# Redesigning a minibinder against a PadR family regulator

The target is a putative PadR family transcriptional regulator from Actinomycetes. The binding site combines glycine-rich stretches of helix with a nearby loop and the strands on either side of it.

Target sequence: MADQTWPGDWLRGPLVLAVMRILLDGPTYGYAIGTRLEEAGLGSIKGGTLYPLLSRLDASGLVVTQWEQGEGGPGRKYFELTPEGRADFAARSAQWCEFARLTTTFIGEAGS

Starting minibinder, 63 residues long: SIDELIDEYAQEYFAYEQAGEKKGIEWVDDMLDDAIKKRSEEEKKEIKKEFKRRLEELRAAAQ

Predicted complex (target, then binder):
Amino acid sequence: MADQTWPGDWLRGPLVLAVMRILLDGPTYGYAIGTRLEEAGLGSIKGGTLYPLLSRLDASGLVVTQWEQGEGGPGRKYFELTPEGRADFAARSAQWCEFARLTTTFIGEAGS
Amino acid sequence: SIDELIDEYAQEYFAYEQAGEKKGIEWVDDMLDDAIKKRSEEEKKEIKKEFKRRLEELRAAAQ
Repeated sequence: MADQTWPGDWLRGPLVLAVMRILLDGPTYGYAIGTRLEEAGLGSIKGGTLYPLLSRLDASGLVVTQWEQGEGGPGRKYFELTPEGRADFAARSAQWCEFARLTTTFIGEAGS
Repeated sequence: SIDELIDEYAQEYFAYEQAGEKKGIEWVDDMLDDAIKKRSEEEKKEIKKEFKRRLEELRAAAQ
């Protein structure tokens, strides 16, 4: 699972939803999000891919960032869904799930 | 700004370094490379030089 590789253009659409799904479970930092995505079987997502996505969510008001200072050490940037982000996820995830269902069914009809 | 980016990324790098998390270090390297990818090679070189200097400052302060 951790070594799965998907075509890059397949992930482009649902990646933002997967990130928001992870943030539903609470605030966390970018590397932890990347780890969760890999564990989910979505491949090894690099920081250079994920961080611009998180920045766009922040700029759109769907996510907020907080700088968390470590005890006696350097800090990390944490990300958290806003109420608007939760609503956006609910609407767009429902739409994506229906699209994926229809697409999968249609593609698979070649064998039925 | 680029100066704020350097400071934030150096702190994250150092945090992973302190924790012994090599993959976290690679994560930050990739973030930096992406953030500066459209800059000239001379600008990239200078930015990476400043990043290293900031990281050395963090290391020294932790001694």

The binder's first helix lies along target Tyr51, Trp67 and the stretch from Pro74 to Lys77. Its second helix covers target Gly30, Tyr31 and much of the segment from Lys46 to Tyr51. All structures and changes in binding here are computed, and none has been measured. Each variant is built from the best design so far and compared with it, and mutations always refer to the binder.

## Lys23→Glu + Trp27→Glu

With Lys23→Glu + Trp27→Glu, the binder is predicted to hold the target far less firmly. Binder Lys23 originally rests against target Tyr31, while Trp27 spreads over target Gly30, Tyr31, Gly34, Lys46, Gly47 and Leu50. The variant cannot be placed reliably. Glycines leave backbone exposed, which probably suits a flat ring better than a carboxylate, though either mutation could contribute.

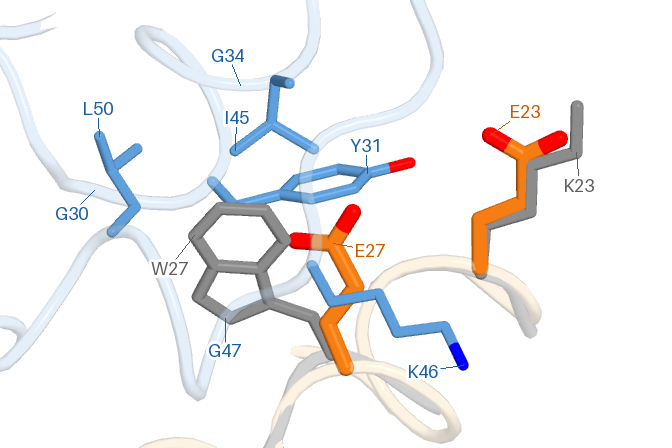
Lys23→Glu + Trp27→Glu laid onto the earlier pose near target Tyr31 and Gly47, with old side chains gray, new ones orange and target residues blue. Throughout, dashed lines are the polar contacts of just the one model drawn; the text counts only contacts that most of the models share.

## Asp30→Trp + Asp34→Lys

Asp30→Trp + Asp34→Lys is classed as affinity-reducing in the prediction. Both original aspartates meet target Gly48, with binder Asp30 hydrogen-bonding to its backbone and also touching target Lys46. No dependable structure emerges for the variant, but short acidic side chains may suit this spot beside a lysine better than bulky or positive ones.

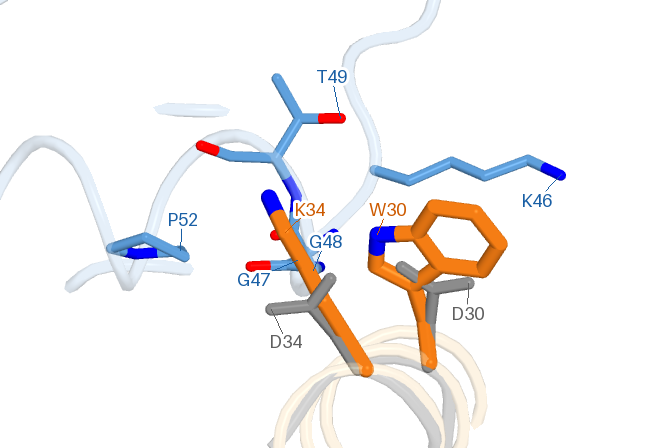
Asp30→Trp + Asp34→Lys laid onto the earlier pose, beside target Lys46, Gly48 and Pro52.

## Tyr9→Glu + Glu12→Arg

The binder is changed by Tyr9→Glu + Glu12→Arg, and predicted binding suffers. The pair removes the binder ring that meets target Tyr51 and puts a positive charge near target Arg76 and Lys77. Lost packing and repulsion are both plausible, although the variant's placement is uncertain.

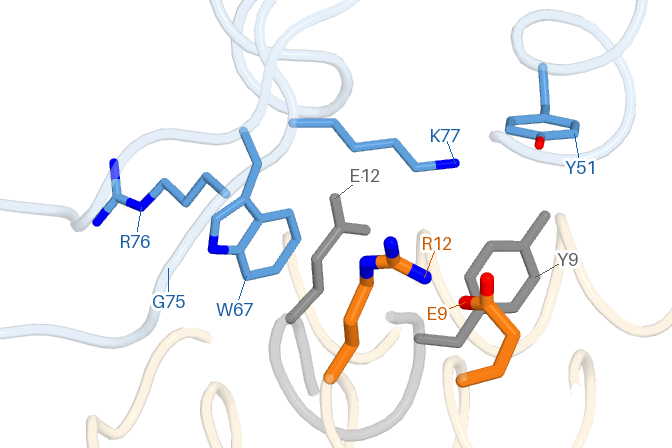
Tyr9→Glu + Glu12→Arg with target Tyr51, Arg76 and Lys77.

## Ala15→Val

Ala15→Val produces much tighter predicted binding than the starting design. Alanine reaches only target Pro74, whereas valine also touches Gly75 and Arg76. Its two extra methyl groups probably fill space against this loop while adding little flexibility. This becomes the best design so far, and Val15 is carried forward.

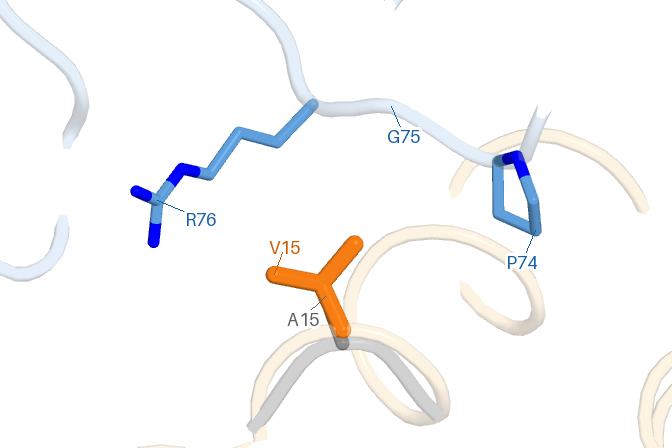
Ala15→Val beside target Pro74, Gly75 and Arg76.

## Gly24→Ala + Trp27→Phe

With Gly24→Ala + Trp27→Phe, the binder is expected to bind less avidly. Alanine presses against target Tyr31, which glycine only grazes, and phenylalanine keeps all of tryptophan's partners except target Gly34. Binder Glu12 gains hydrogen bonds to target Tyr51 and the Lys77 backbone, apparently without compensating. This pair alone cannot show which mutation is responsible.

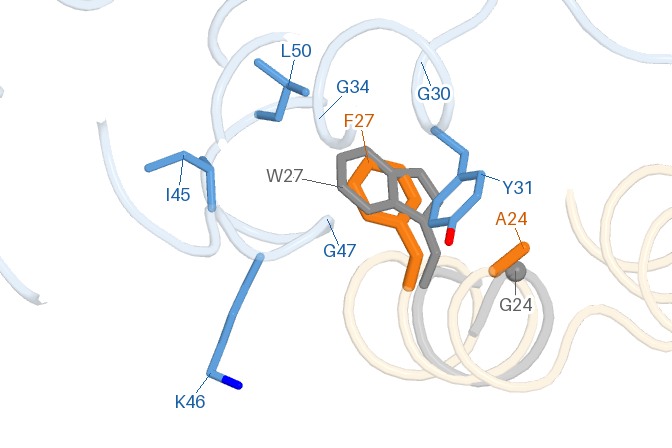
Gly24→Ala + Trp27→Phe with target Tyr31, Gly34 and Leu50.

## Gly24→Ala + Asp34→Ser

The Gly24→Ala + Asp34→Ser variant's computed affinity sinks far below that of the best design so far. Alanine again meets target Tyr31, while serine stays against target Gly48 and adds a hydrogen bond to its backbone. Binder Trp27 loses contact with target Gly34. Either the added methyl group or the missing negative charge could be costly.

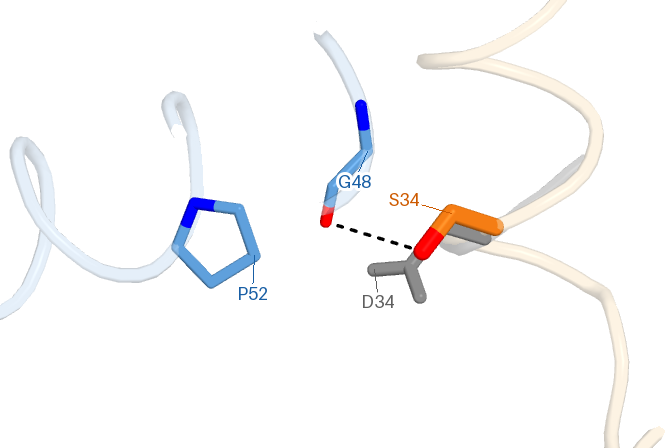
Asp34→Ser beside target Gly48 and Pro52.

## Asp34→Lys

With Asp34→Lys alone, the modelled binder holds the target far less firmly. Lysine still touches target Gly48, though binder Val15 loses target Gly75. Charge may matter more than these small shifts: target Gly48 lies near the start of a helix, where exposed backbone amides generally favor a negative neighbor.

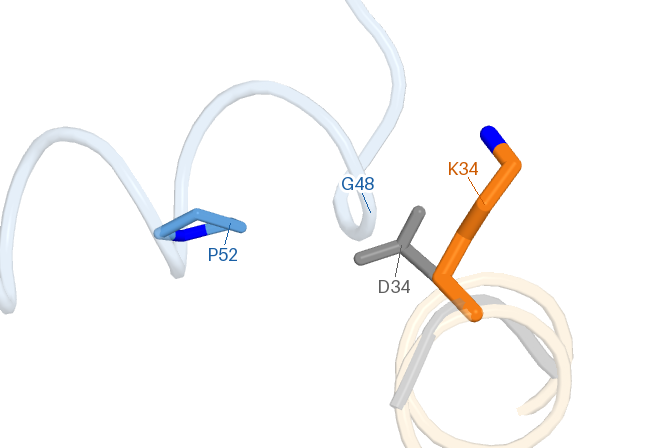
Asp34→Lys beside target Gly48 and Pro52.

## Glu8→Trp

Glu8→Trp is predicted to be strongly affinity-reducing. The glutamate lies against target Trp67 and forms a salt bridge with Lys77. Tryptophan instead touches target Tyr51, Lys77 and Phe79, while binder Trp27 loses target Gly34 and Lys46. The large ring gives up the charge pair and seems to disturb the fit of the other helix.

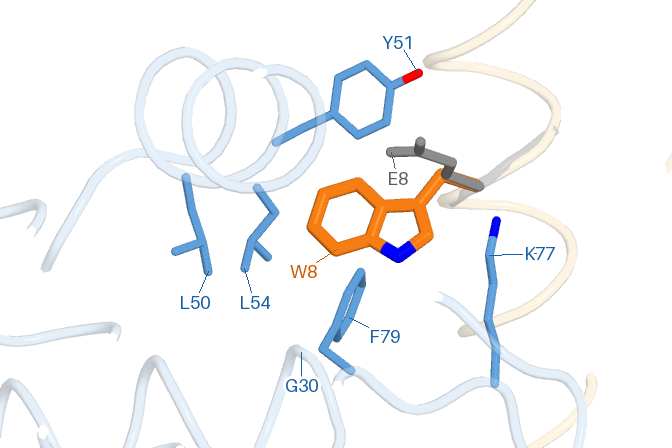
Glu8→Trp, with the old binder laid onto the new pose, near target Tyr51, Lys77 and Phe79.

## Glu12→Pro

The mutation is Glu12→Pro, and what follows is a large impairment of predicted binding. The glutamate rests against target Arg76 in the best design so far, while the variant has no trustworthy placement. Proline lacks the amide hydrogen needed for helical hydrogen bonding, so it probably distorts the binder's first helix as well as removing a useful charge.

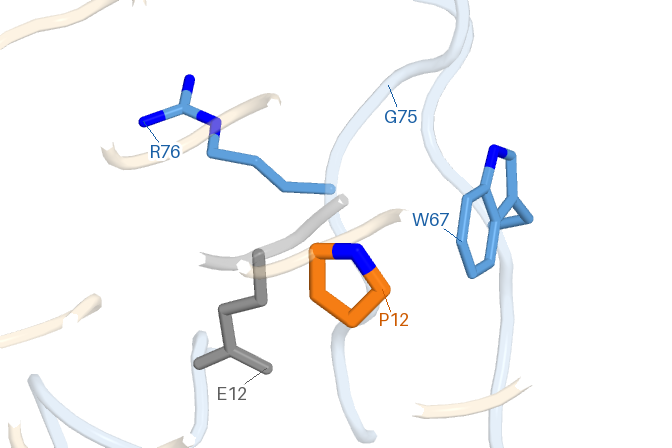
Glu12→Pro with target Trp67, Gly75 and Arg76.

## Gln11→Ile + Tyr16→His

Compared with the best design so far, Gln11→Ile + Tyr16→His gives much looser computed binding. Isoleucine keeps contact with target Trp67 and Pro74 but cannot make glutamine's hydrogen bond to the Gly75 backbone. Histidine retains target Tyr31 but loses Tyr29 and Arg76, and binder Val15 slips off target Pro74. Together, these losses suggest a poorer grip on the loop, despite new hydrogen bonds to target Tyr51.

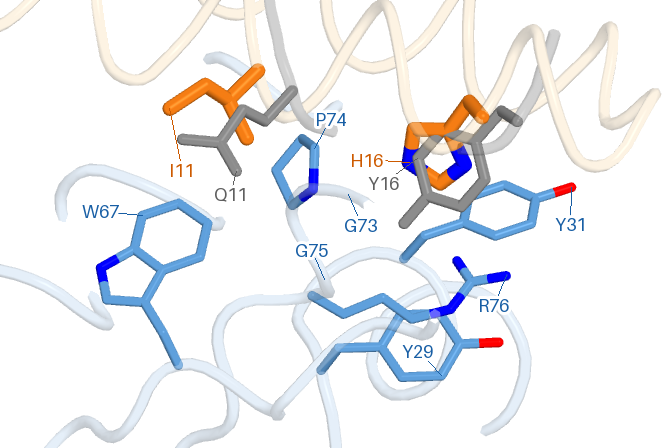
Gln11→Ile + Tyr16→His with target Tyr29, Tyr31, Trp67 and Gly73 through Arg76.

## Trp27→Val + Asp30→Tyr

With Trp27→Val + Asp30→Tyr, the binder is expected to bind far less avidly. Its position on the target is unresolved. Valine is probably too small to cover the patch between target Tyr31 and Leu50, and tyrosine may be too long to reproduce aspartate's hydrogen bond to target Gly48.

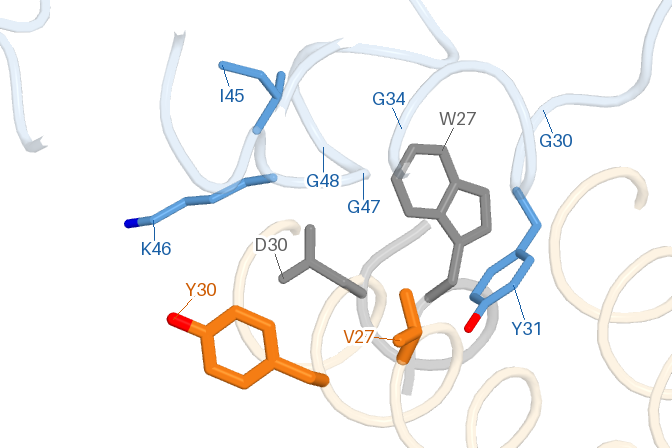
Trp27→Val + Asp30→Tyr near target Tyr31, Lys46 and Gly48.

## Gly24→Ala

The Gly24→Ala variant's predicted affinity falls far below that of the best design so far. Alanine contacts target Tyr31, and binder Trp27 loses target Gly34 while gaining a hydrogen bond to the Ile45 backbone. Other hydrogen bonds appear too, so the contacts do not readily explain the drop. Perhaps the methyl group keeps the helix from settling closely. This mutation could account for the losses in both earlier pairs containing it.

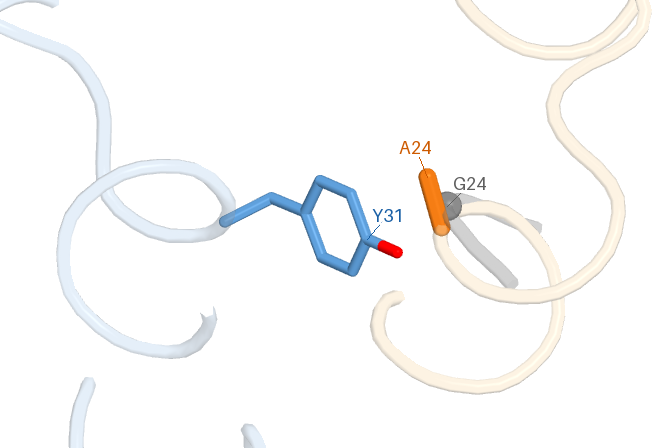
Gly24→Ala beside target Tyr31.

## Trp27→Asn

With Trp27→Asn, the binder is predicted to hold on far less firmly. No convincing bound structure emerges. As a single mutation, it isolates the importance of this position: a small polar amide apparently cannot replace a ring spanning target Gly30, Tyr31, Gly47 and Leu50.

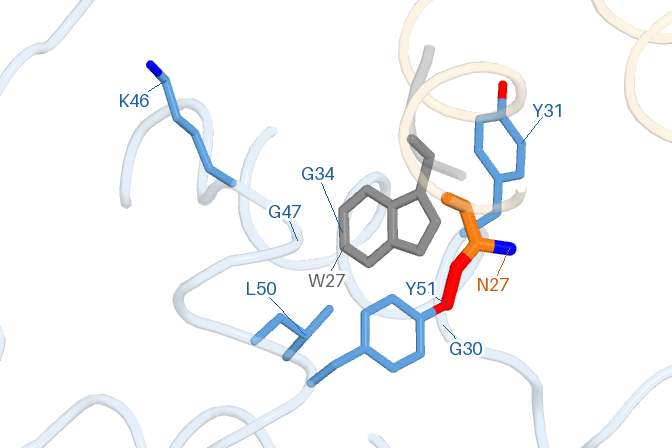
Trp27→Asn with target Gly30, Tyr31, Gly47 and Leu50.

## Tyr9→Phe + Trp27→Phe

Tyr9→Phe + Trp27→Phe comes out as affinity-enhancing in the prediction. Binder Phe9 meets target Tyr51 as tyrosine does, and Phe27 covers the tryptophan's patch apart from target Gly34. No new contact explains the gain. Both positions stay aromatic while shedding a polar group, which may make them easier to bury, but neither mutation can take sole credit. Both join Val15 in the best design so far.

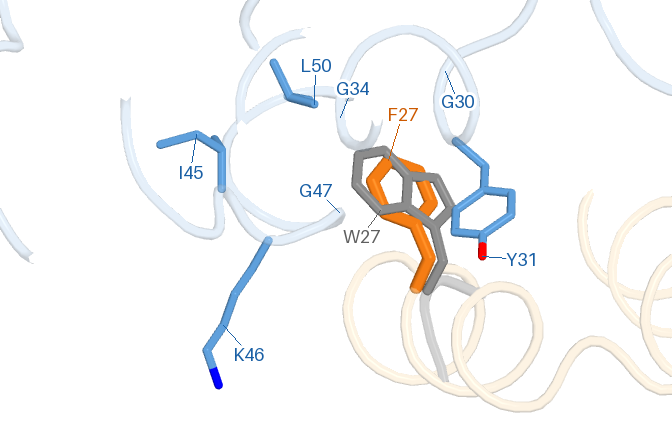
Trp27→Phe with target Gly30, Tyr31, Gly47 and Leu50.

## Leu5→Met

The binder is changed by Leu5→Met, with little net effect on computed binding. Leucine touches target Tyr51, whereas methionine finds no consistent partner. Elsewhere, binder Leu58 gains contact with target Pro74. The changes may offset each other, or this edge of the interface may matter little. Leu5 stays.

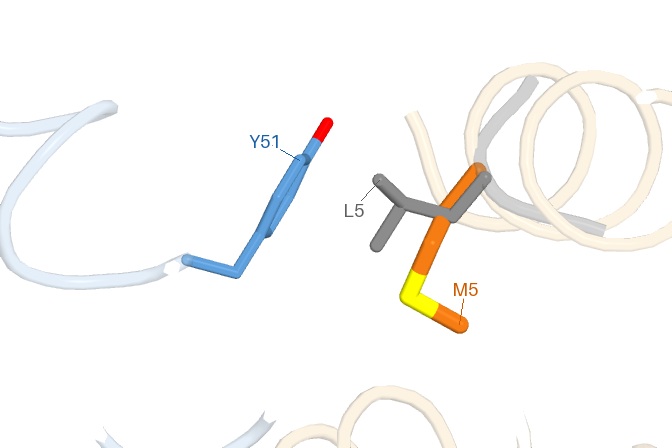
Leu5→Met near target Tyr51.

## Gln11→Asn + Glu12→Lys

Gln11→Asn + Glu12→Lys produces far looser predicted binding than the best design so far. The variant cannot be positioned with confidence. Asparagine may be too short to reach the target Gly75 backbone, and lysine brings a positive charge beside target Arg76, as arginine does in an earlier unfavorable pair.

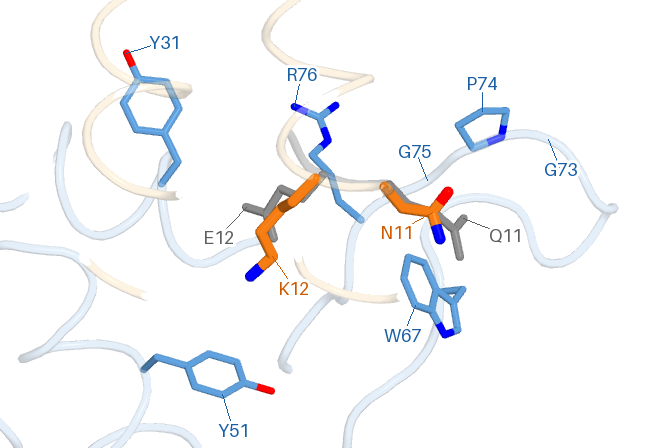
Gln11→Asn + Glu12→Lys laid onto the earlier pose, near target Trp67, Gly75 and Arg76.

## Glu8→Lys

With Glu8→Lys, the binder is expected to bind much less avidly. Lysine still lies against target Trp67, but the salt bridge to target Lys77 is gone. Both replacements tried here lose that bridge and fare poorly, suggesting that the negative charge is what counts.

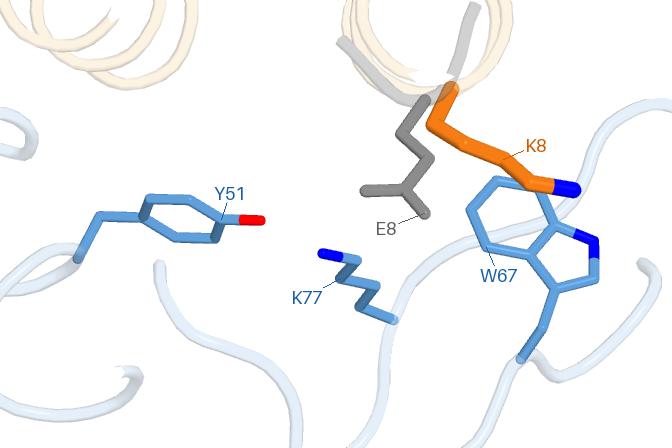
Glu8→Lys with target Tyr51, Trp67 and Lys77.

## The final design: Tyr9→Phe + Ala15→Val + Trp27→Phe

The best design overall carries these three mutations. It has a confidently modelled interface and is predicted to bind far better than the starting design.

Final sequence: SIDELIDEFAQEYFVYEQAGEKKGIEFVDDMLDDAIKKRSEEEKKEIKKEFKRRLEELRAAAQ

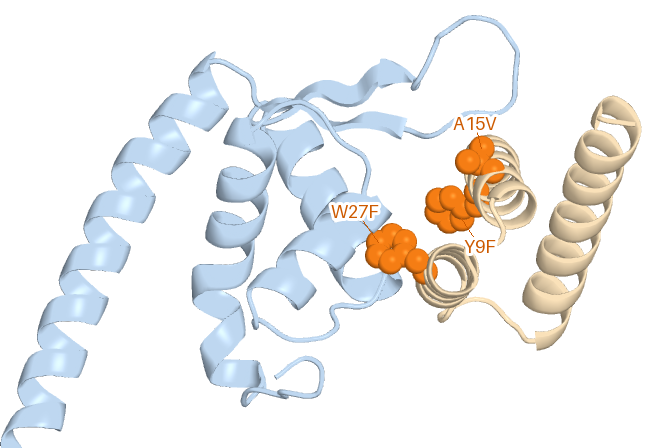
The final complex, with the target pale blue, the binder pale orange and binder Phe9, Val15 and Phe27 as orange spheres.

## What this target wants from a binder

On the binder's first helix, the predictions favor an acidic residue at position 8 to pair with target Lys77, and a compact hydrophobic valine at 15 against the target's Pro74 loop. With less direct support, they favor keeping a ring at 9 against target Tyr51, glutamine at 11 for its backbone hydrogen bond, glutamate at 12 beside target Arg76, and tyrosine at 16.

On the second helix, they favor an aromatic ring at 27 over the target's glycine-rich patch, glycine at 24 beside target Tyr31, and aspartates near target Gly48, with clearer evidence at 34 than at 30.

The changes to avoid are positive charge at binder positions 8, 34 and probably 12, a bulky ring at 8, proline within the first helix, a small side chain at 27, and even a methyl group at 24.